User: The target is a specialized sigma24 family protein of DNA-directed RNA polymerase, from Planococcus.

Target: MSIDEQLIRRLADRDKQALSEIYDRYHLLVWNFARRNQADQASCEELVHFVFHELWARPVEFENGRKLAIALIECCKSKMAVQQKMKKCC

Starting binder: DDDEEFEDLMEELEERFEQFRQQRERVVAARAAAEEGDEEAEEELAEAVSSFRSFLRQYMSPDMVEETIEWIMLSDAEFERMIEEMEEEDA

The predicted pose of the binder on its target:
């Protein structure tokens, strides 16, 4: 069992230390992705906050047999797609 | 309640996160300077990566440390390709 899978299982048990460990490992991945895809720093900070909030709220969705890194990036992409859709609906 | 606990944790993490961001910025800046031909930047890049590796080892396994450094060292095109490859492996 990978370290990522162990962390997600601990998070599903509401172990906040697991969230801290995931944040330490993957915050920079998410930040790198956000900075390369968003124009301003505030949007990047909101995106990171959103992704980790979703992880905390629904850790099982991030445990779908995939690398945690990819699940986090997909969450970023999903949030960004919703933001763009809302702008176009104006 | 869960949302308040999450926000409390995020406040606790902010101090460590600032150190991660500073280390990342040091590496990214040194890499950019080296790409522009600054010879001293190659030595700075090596020092920045070494310092960052030591910092990351406090929080993650050696394998994860090396993956994290790889993400930071990649160019924009390389990073995008890595994400695409990881997505293909996950599919």
């Amino acid at each position: 069992m990978s370290i990522d899978e162990q962390l997600i299982r601990r998070l599903a048990d509401r172990d906040k230390q697991a969230l801290s460990e995931i944040y330490d490992r993957y915050h920079l991945l998410v930040w790198n992705f956000a900075r390369r895809n968003q124009a301003d720093q505030a949007s990047c900070e909101e995106l990171v906050h959103f992704v980790f909030h979703e992880l905390w709220a629904r850790p099982v969705e991030f445990e779908n047999g995939r690398k945690l890194a990819i699940a986090l990036i997909e969450c970023c992409k999903s949030k960004m797609a919703v933001q763009q859709k809302m702008k176009k609906c104006c | 309640d869960d949302d308040e606990e999450f926000e409390d944790l995020m406040e606790e993490l902010e101090e460590r996160f600032e150190q991660f961001r500073q280390q990342r910025e040091r590496v990214v800046a040194a890499r950019a300077a080296a790409e522009e031909g600054d010879e001293e930047a190659e030595e700075e890049l090596a020092e920045a990566v070494s310092s960052f590796r030591s910092f990351l080892r406090q929080y993650m396994s050696p394998d994860m440390v090396e993956e994290t450094i790889e993400w930071i060292m990649l160019s924009d095109a390389e990073f995008e390709r890595m994400i695409e490859e990881m997505e293909e492996e996950d599919a």

All structures and binding effects here are computed, so they are presumably reasonable guesses rather than measurements.

Is the binder's Leu9Val, Phe20Asn mutant an upgrade or a downgrade?

Reply: A predicted upgrade, and it becomes the baseline. In the first helix, Val9 touches the target's Lys16 and Leu19, as leucine does. Asn20 keeps phenylalanine's contact with target Leu28 and adds a hydrogen bond to His27. A polar amide may suit this spot, though either replacement could be responsible.

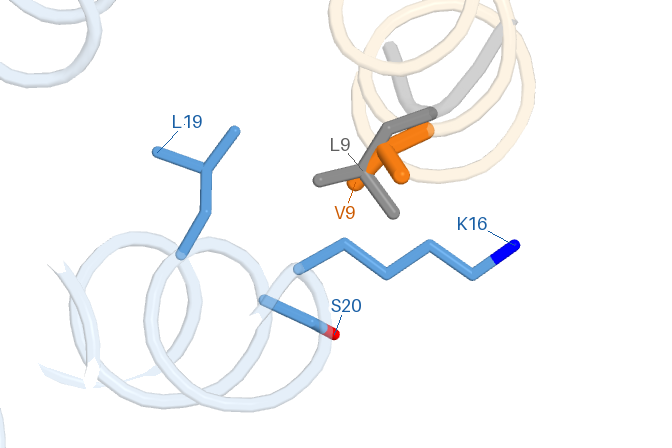
Leu9Val beside target Lys16, Leu19 and Ser20, with the old side chain gray, the new orange and target residues blue. The close-ups each come from a single predicted structure, whose polar contacts are dashed; the text counts only contacts that most of the models share.

User: How do Ser61Asp and Glu87Lys affect recognition of the target?

Reply: Predicted recognition is essentially the same, so the baseline stays. Loop residue 61 exchanges a hydrogen bond with target Arg25 for a salt bridge. In the fourth helix, position 87 swaps its salt bridge from target Lys77 to Glu74, but either charge has a like-charged neighbour.

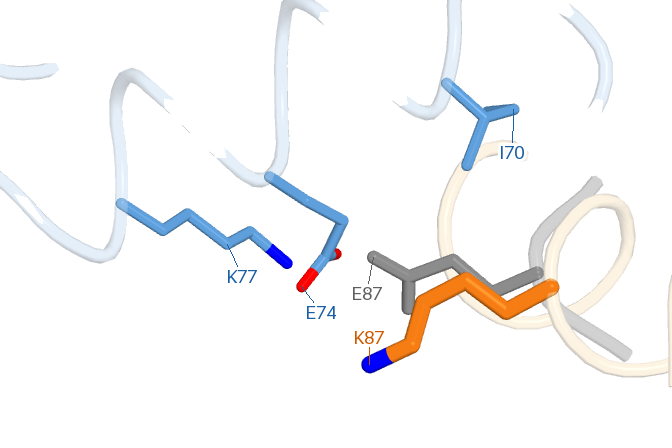
Glu87Lys with target Ile70, Glu74 and Lys77.

User: Is binding enhanced by Phe17Ala with Ala91Asn?

Reply: Yes, in the prediction, and both carry forward. First-helix Phe17 lies against target His27, Leu28 and Trp31, whereas alanine touches Tyr23. Binder Arg21 now reaches Trp31, perhaps using the freed space. Terminal residue 91 has no lasting target contact in either form.

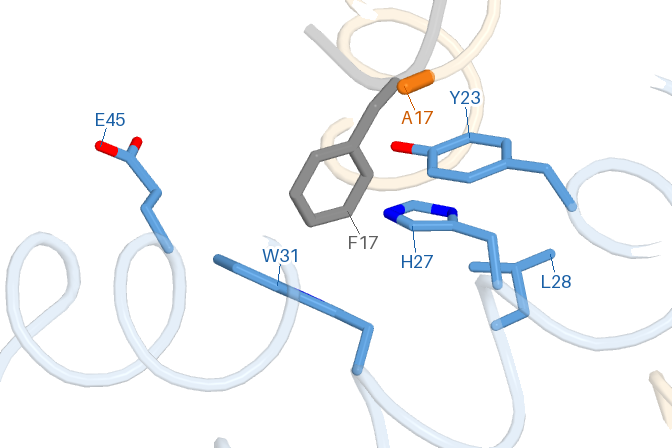
Phe17Ala with target Tyr23, His27, Leu28, Trp31 and Glu45.

User: Do Phe6Glu, Asn20Asp and Asp76Asn make the binder stick better?

Reply: No, predicted binding is far worse. First-helix Phe6 nestles among target Leu19, His49, Phe52, His53 and Trp56; glutamate reaches only His53 and Trp56. Burying charge in this largely aromatic patch is probably costly. Asp20 hydrogen-bonds to target His27 but leaves Leu28, while fourth-helix Asn76 reduces a salt bridge with target Arg36 to a hydrogen bond.

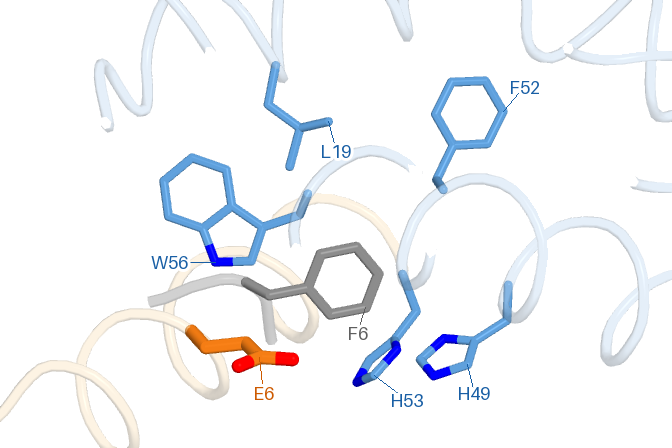
Phe6Glu with target Leu19, His49, Phe52, His53 and Trp56.

User: Is Leu74Ala with Glu87Ala an upgrade or a downgrade?

Reply: A computed upgrade, giving a new baseline. Loop residue 74 bonds to target Arg36 through its backbone either way. Ala87 still touches target Ile70, shedding both the Lys77 salt bridge and the repulsion from Glu74. A neutral residue may fit better between those opposite charges.

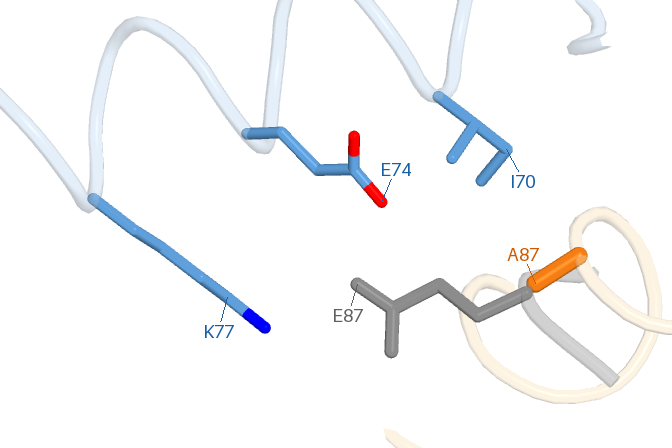
Glu87Ala with target Ile70, Glu74 and Lys77.

User: What do Asp76Glu and Ile83Phe do to recognition?

Reply: Recognition is predicted to suffer. The longer Glu76 only grazes target Arg36, losing the salt bridge. Further along that helix, Phe83 keeps target Ile73 but trades Phe33 for Ile70. Both preserve the chemical class, so shape may be the difficulty.

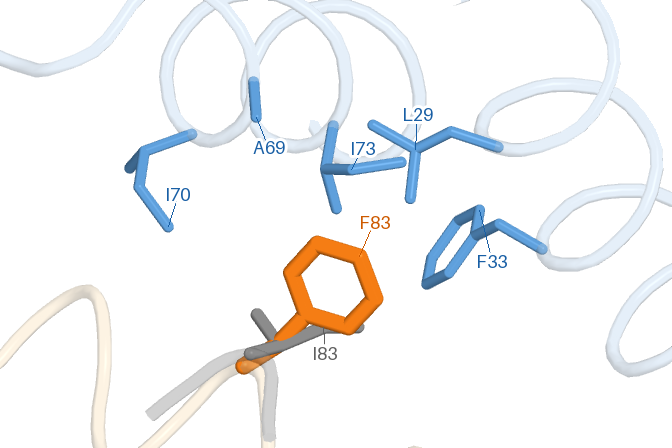
Ile83Phe with target Leu29, Phe33, Ala69, Ile70 and Ile73.

User: Is binding enhanced by Glu5Lys and Asp90Gly?

Reply: No, it is essentially unaltered in the model, and neither is kept. Near the binder's start, Lys5 rests on target Trp56, which glutamate only brushes. Near its end, residue 90 skims target Gly65 in either form. Both positions seem peripheral.

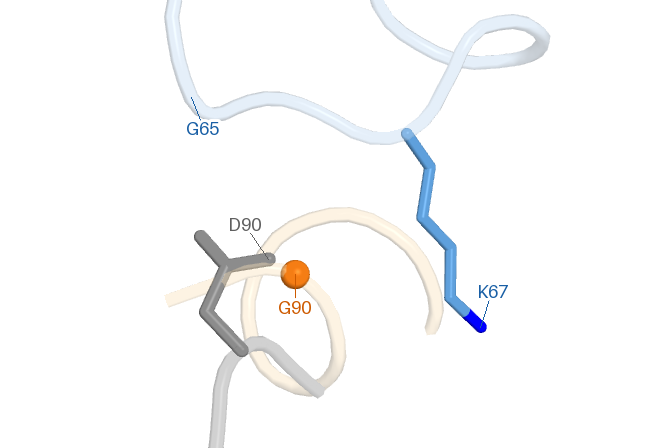
Asp90Gly with target Gly65 and Lys67.

User: Does the Glu4Ala, Glu25Asp, Ala48Val mutant stick better?

Reply: Yes, predicted binding improves, and this becomes the baseline. Positions 4 and 48, in the first and second helices, have no persistent target contacts before or after, and shortening first-helix Glu25 removes a salt bridge to target Arg35. Those contacts don't explain the gain. It may be indirect, since binder Arg21 now pairs with target Glu45, and binder Ser61 with Arg25.

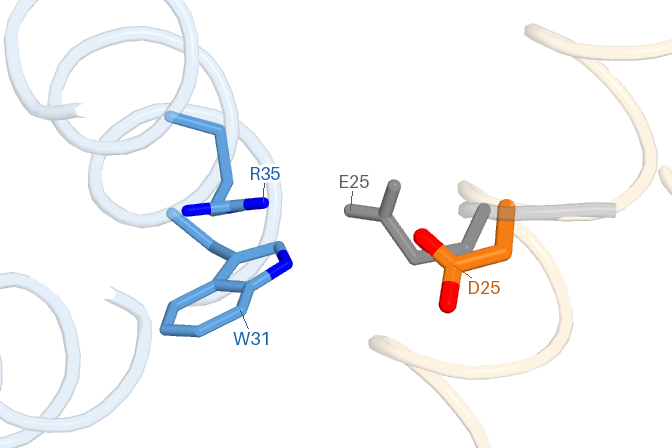
Glu25Asp with target Trp31 and Arg35.

User: Is Ser75Trp with Phe79Ile an upgrade or a downgrade?

Reply: A large predicted downgrade. Loop residue 75 loses its backbone hydrogen bond to target Arg36. In the fourth helix, Phe79 spans target Leu29, Phe33 and Arg36, while isoleucine reaches only Arg36. The smaller side chain probably leaves this hydrophobic patch underfilled, though the bulky tryptophan may also interfere.

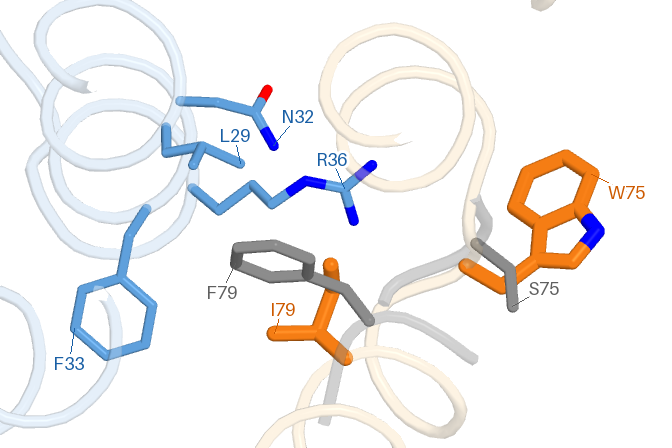
Phe79Ile and Ser75Trp with target Leu29, Asn32, Phe33 and Arg36.

User: How does recognition respond to Ala17Thr, Arg24Ser and Met64Gln?

Reply: It suffers greatly in the prediction. First-helix Arg24 stretches along target Trp31, Asn32 and Arg35 and hydrogen-bonds to Asn32; serine hardly reaches the surface. Third-helix Gln64 bonds to the backbone of target Arg25 but loses methionine's contact with Tyr26. Thr17 adds a hydrogen bond to target Tyr23, yet the new bonds apparently cannot offset the lost packing.

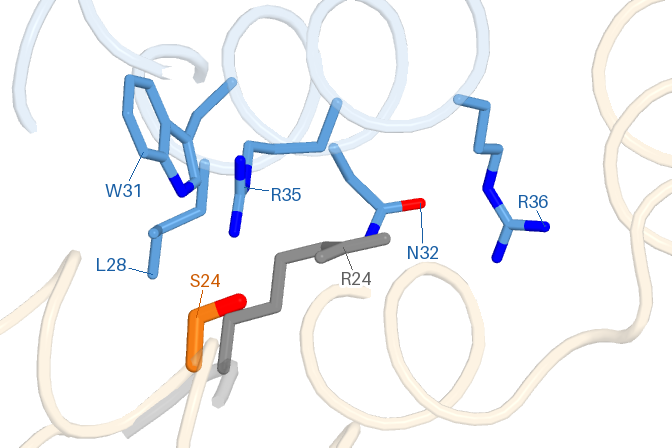
Arg24Ser with target Leu28, Trp31, Asn32, Arg35 and Arg36.

User: Is binding enhanced by Glu7Ile and Phe52Lys?

Reply: No, modelled binding is sharply diminished. First-helix residue 7 loses its hydrogen bond to target His49. The binder's Phe52, in its second helix, sits against target Leu28, which lysine scarcely meets. A charged group is plausibly a poor partner for that leucine.

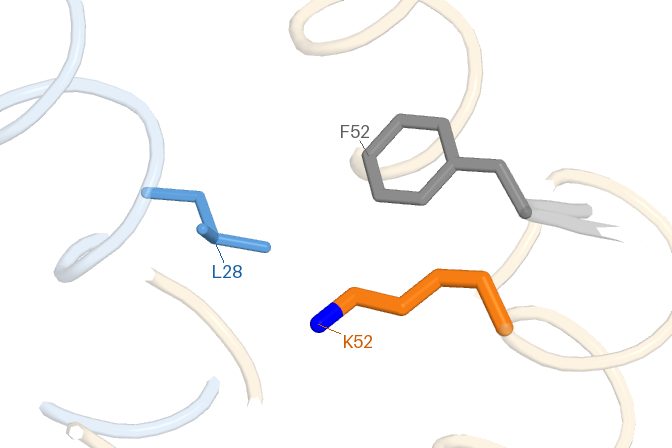
Phe52Lys with target Leu28.

User: Do Phe6Tyr, Glu7Leu and Ser61Asp make it stick better?

Reply: No, predicted binding stays roughly level, and the baseline stands. Tyr6 keeps most of phenylalanine's packing and adds hydrogen bonds to target His49 and His53, suggesting the patch accepts either ring. Leu7 gives up its own His49 bond, and Asp61 again forms a salt bridge with target Arg25. Gains and losses may cancel.

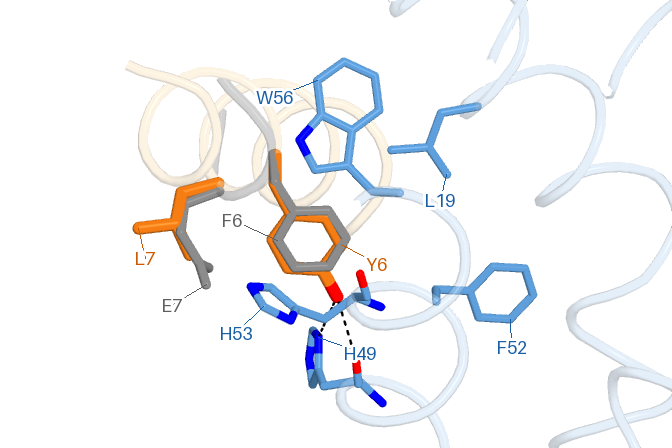
Phe6Tyr and Glu7Leu with target Leu19, His49, Phe52, His53 and Trp56.

User: Is Asn20Leu with Glu89Asp an upgrade or a downgrade?

Reply: A predicted downgrade. Leu20 touches target Leu28 but, lacking the amide, cannot hydrogen-bond to His27. Near the binder's end, Asp89 keeps the salt bridge to target Lys67 but no longer lies against it. Either loss could matter.

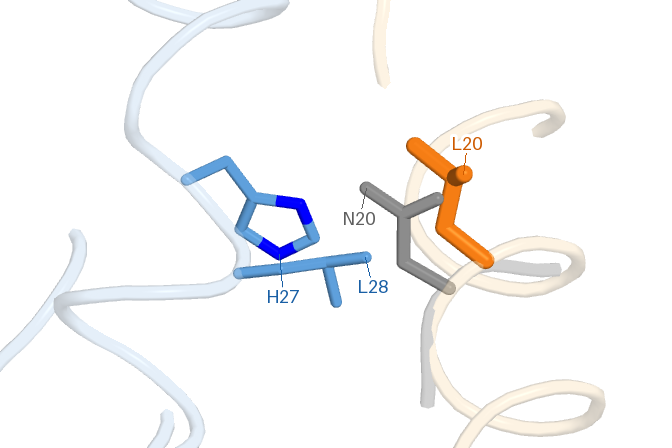
Asn20Leu with target His27 and Leu28.

User: How do Glu7Leu and Tyr59Glu affect recognition?

Reply: Computed recognition suffers. Leu7 again forfeits the bond to target His49. Second-helix Tyr59 leans on target Asp24, whereas glutamate makes only glancing contact and may be repelled. Leu7 also appears in a mutant that holds level, so suspicion falls on Glu59, although Tyr6 or Asp61 could compensate there.

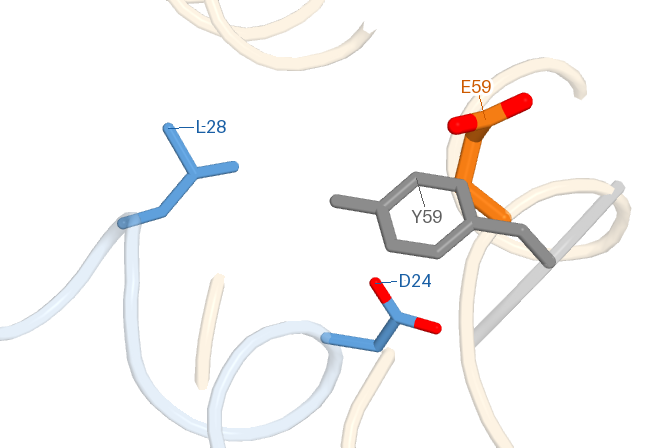
Tyr59Glu with target Asp24 and Leu28.

User: Is binding enhanced by Arg24Gln and Asp76Glu?

Reply: No, it is predicted to be greatly diminished. Gln24 touches target Asn32 but loses the hydrogen bond and the contacts with Trp31 and Arg35. Glu76 keeps the salt bridge to target Arg36 this time. As with serine, this suggests arginine's reach outweighs its closeness to the target's positive charges.

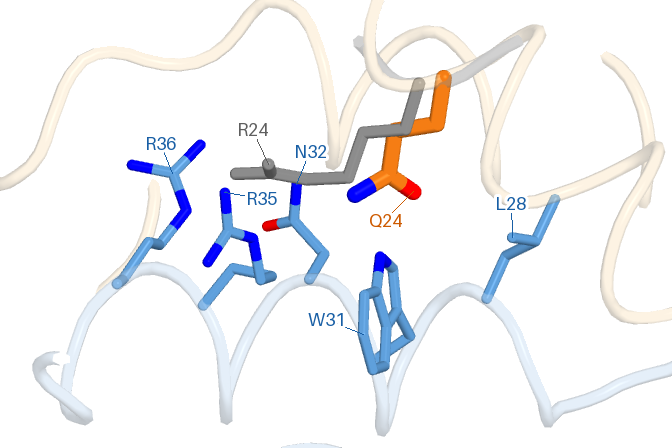
Arg24Gln with target Leu28, Trp31, Asn32, Arg35 and Arg36.

User: Do Ala74Leu and Asn91Ala make the binder stick better?

Reply: No, predicted binding is far worse with these starting residues restored. Position 74 retains its backbone bond to target Arg36, and 91 still has no regular partner, so their own contacts offer no explanation. Elsewhere, binder Asn20 loses target His27 and binder Arg24 loses Trp31, hinting at a shifted fit.

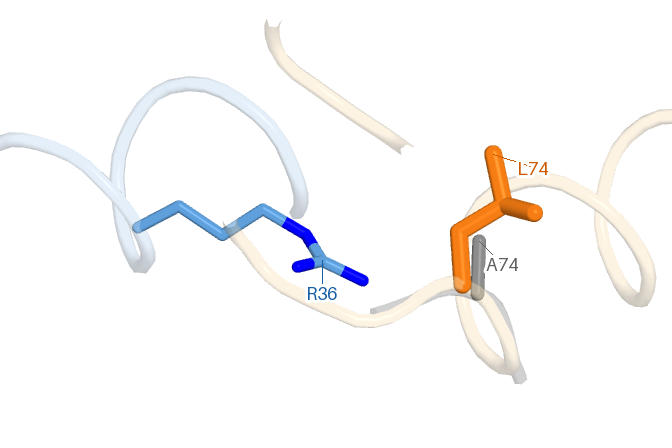
Ala74Leu with target Arg36.

User: Is Asp2Ser with Met86Glu an upgrade or a downgrade?

Reply: Neither; the prediction is a sideways move, so the baseline stays. At the binder's start, Ser2 replaces a salt bridge to target Arg14 with a hydrogen bond and still bonds to Trp56. Fourth-helix Glu86 keeps methionine's contact with target Ile70 and gains a salt bridge to Lys67, possibly balancing the loss.

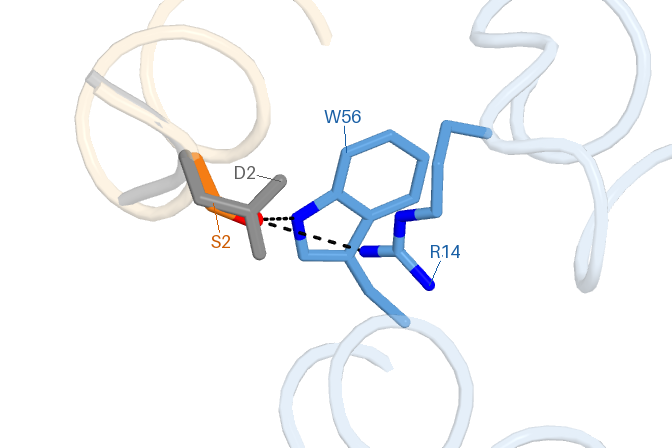
Asp2Ser with target Arg14 and Trp56.

User: Which design is best overall, and what does this target want?

Reply: The best carries Glu4Ala, Leu9Val, Phe17Ala, Phe20Asn, Glu25Asp, Ala48Val, Leu74Ala, Glu87Ala and Ala91Asn. It is predicted to bind far better than the start, with a confidently modelled interface.

Its sequence: DDDAEFEDVMEELEERAEQNRQQRDRVVAARAAAEEGDEEAEEELAEVVSSFRSFLRQYMSPDMVEETIEWIMASDAEFERMIEEMAEEDN

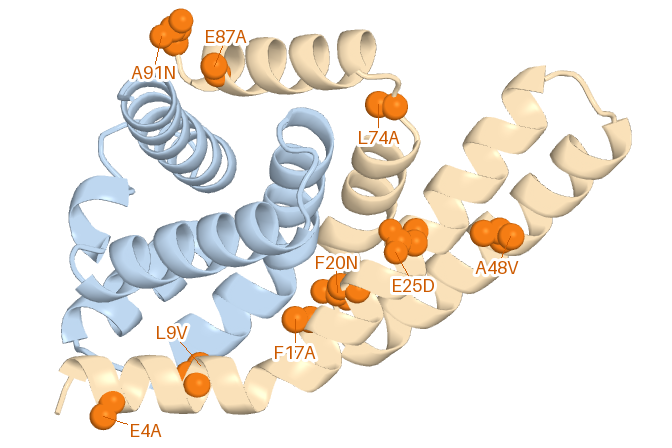
The final complex, target pale blue and binder pale orange, with side chains that differ from the start as orange spheres.

Because replacements come in groups, individual preferences are inferences. The predictions favor aromatic binder residues at position 6 for the target's patch around Leu19 and Trp56, at 79 for Leu29 and Phe33, at 52 for Leu28, and at 59 for Asp24. They also favor binder Asn20 beside target His27, the long Arg24 across Trp31 and Asn32, Ile83 against Phe33 and Ile73, and Asp76 with the neighbouring loop backbone holding Arg36. Alanine suits binder positions 17, 74 and 87.

They argue against charges at binder positions 6, 52 and 59, shortening Arg24, and disturbing the fit around 75 to 83. Extra salt bridges bring no dependable gain, and preserving close packing appears to matter more.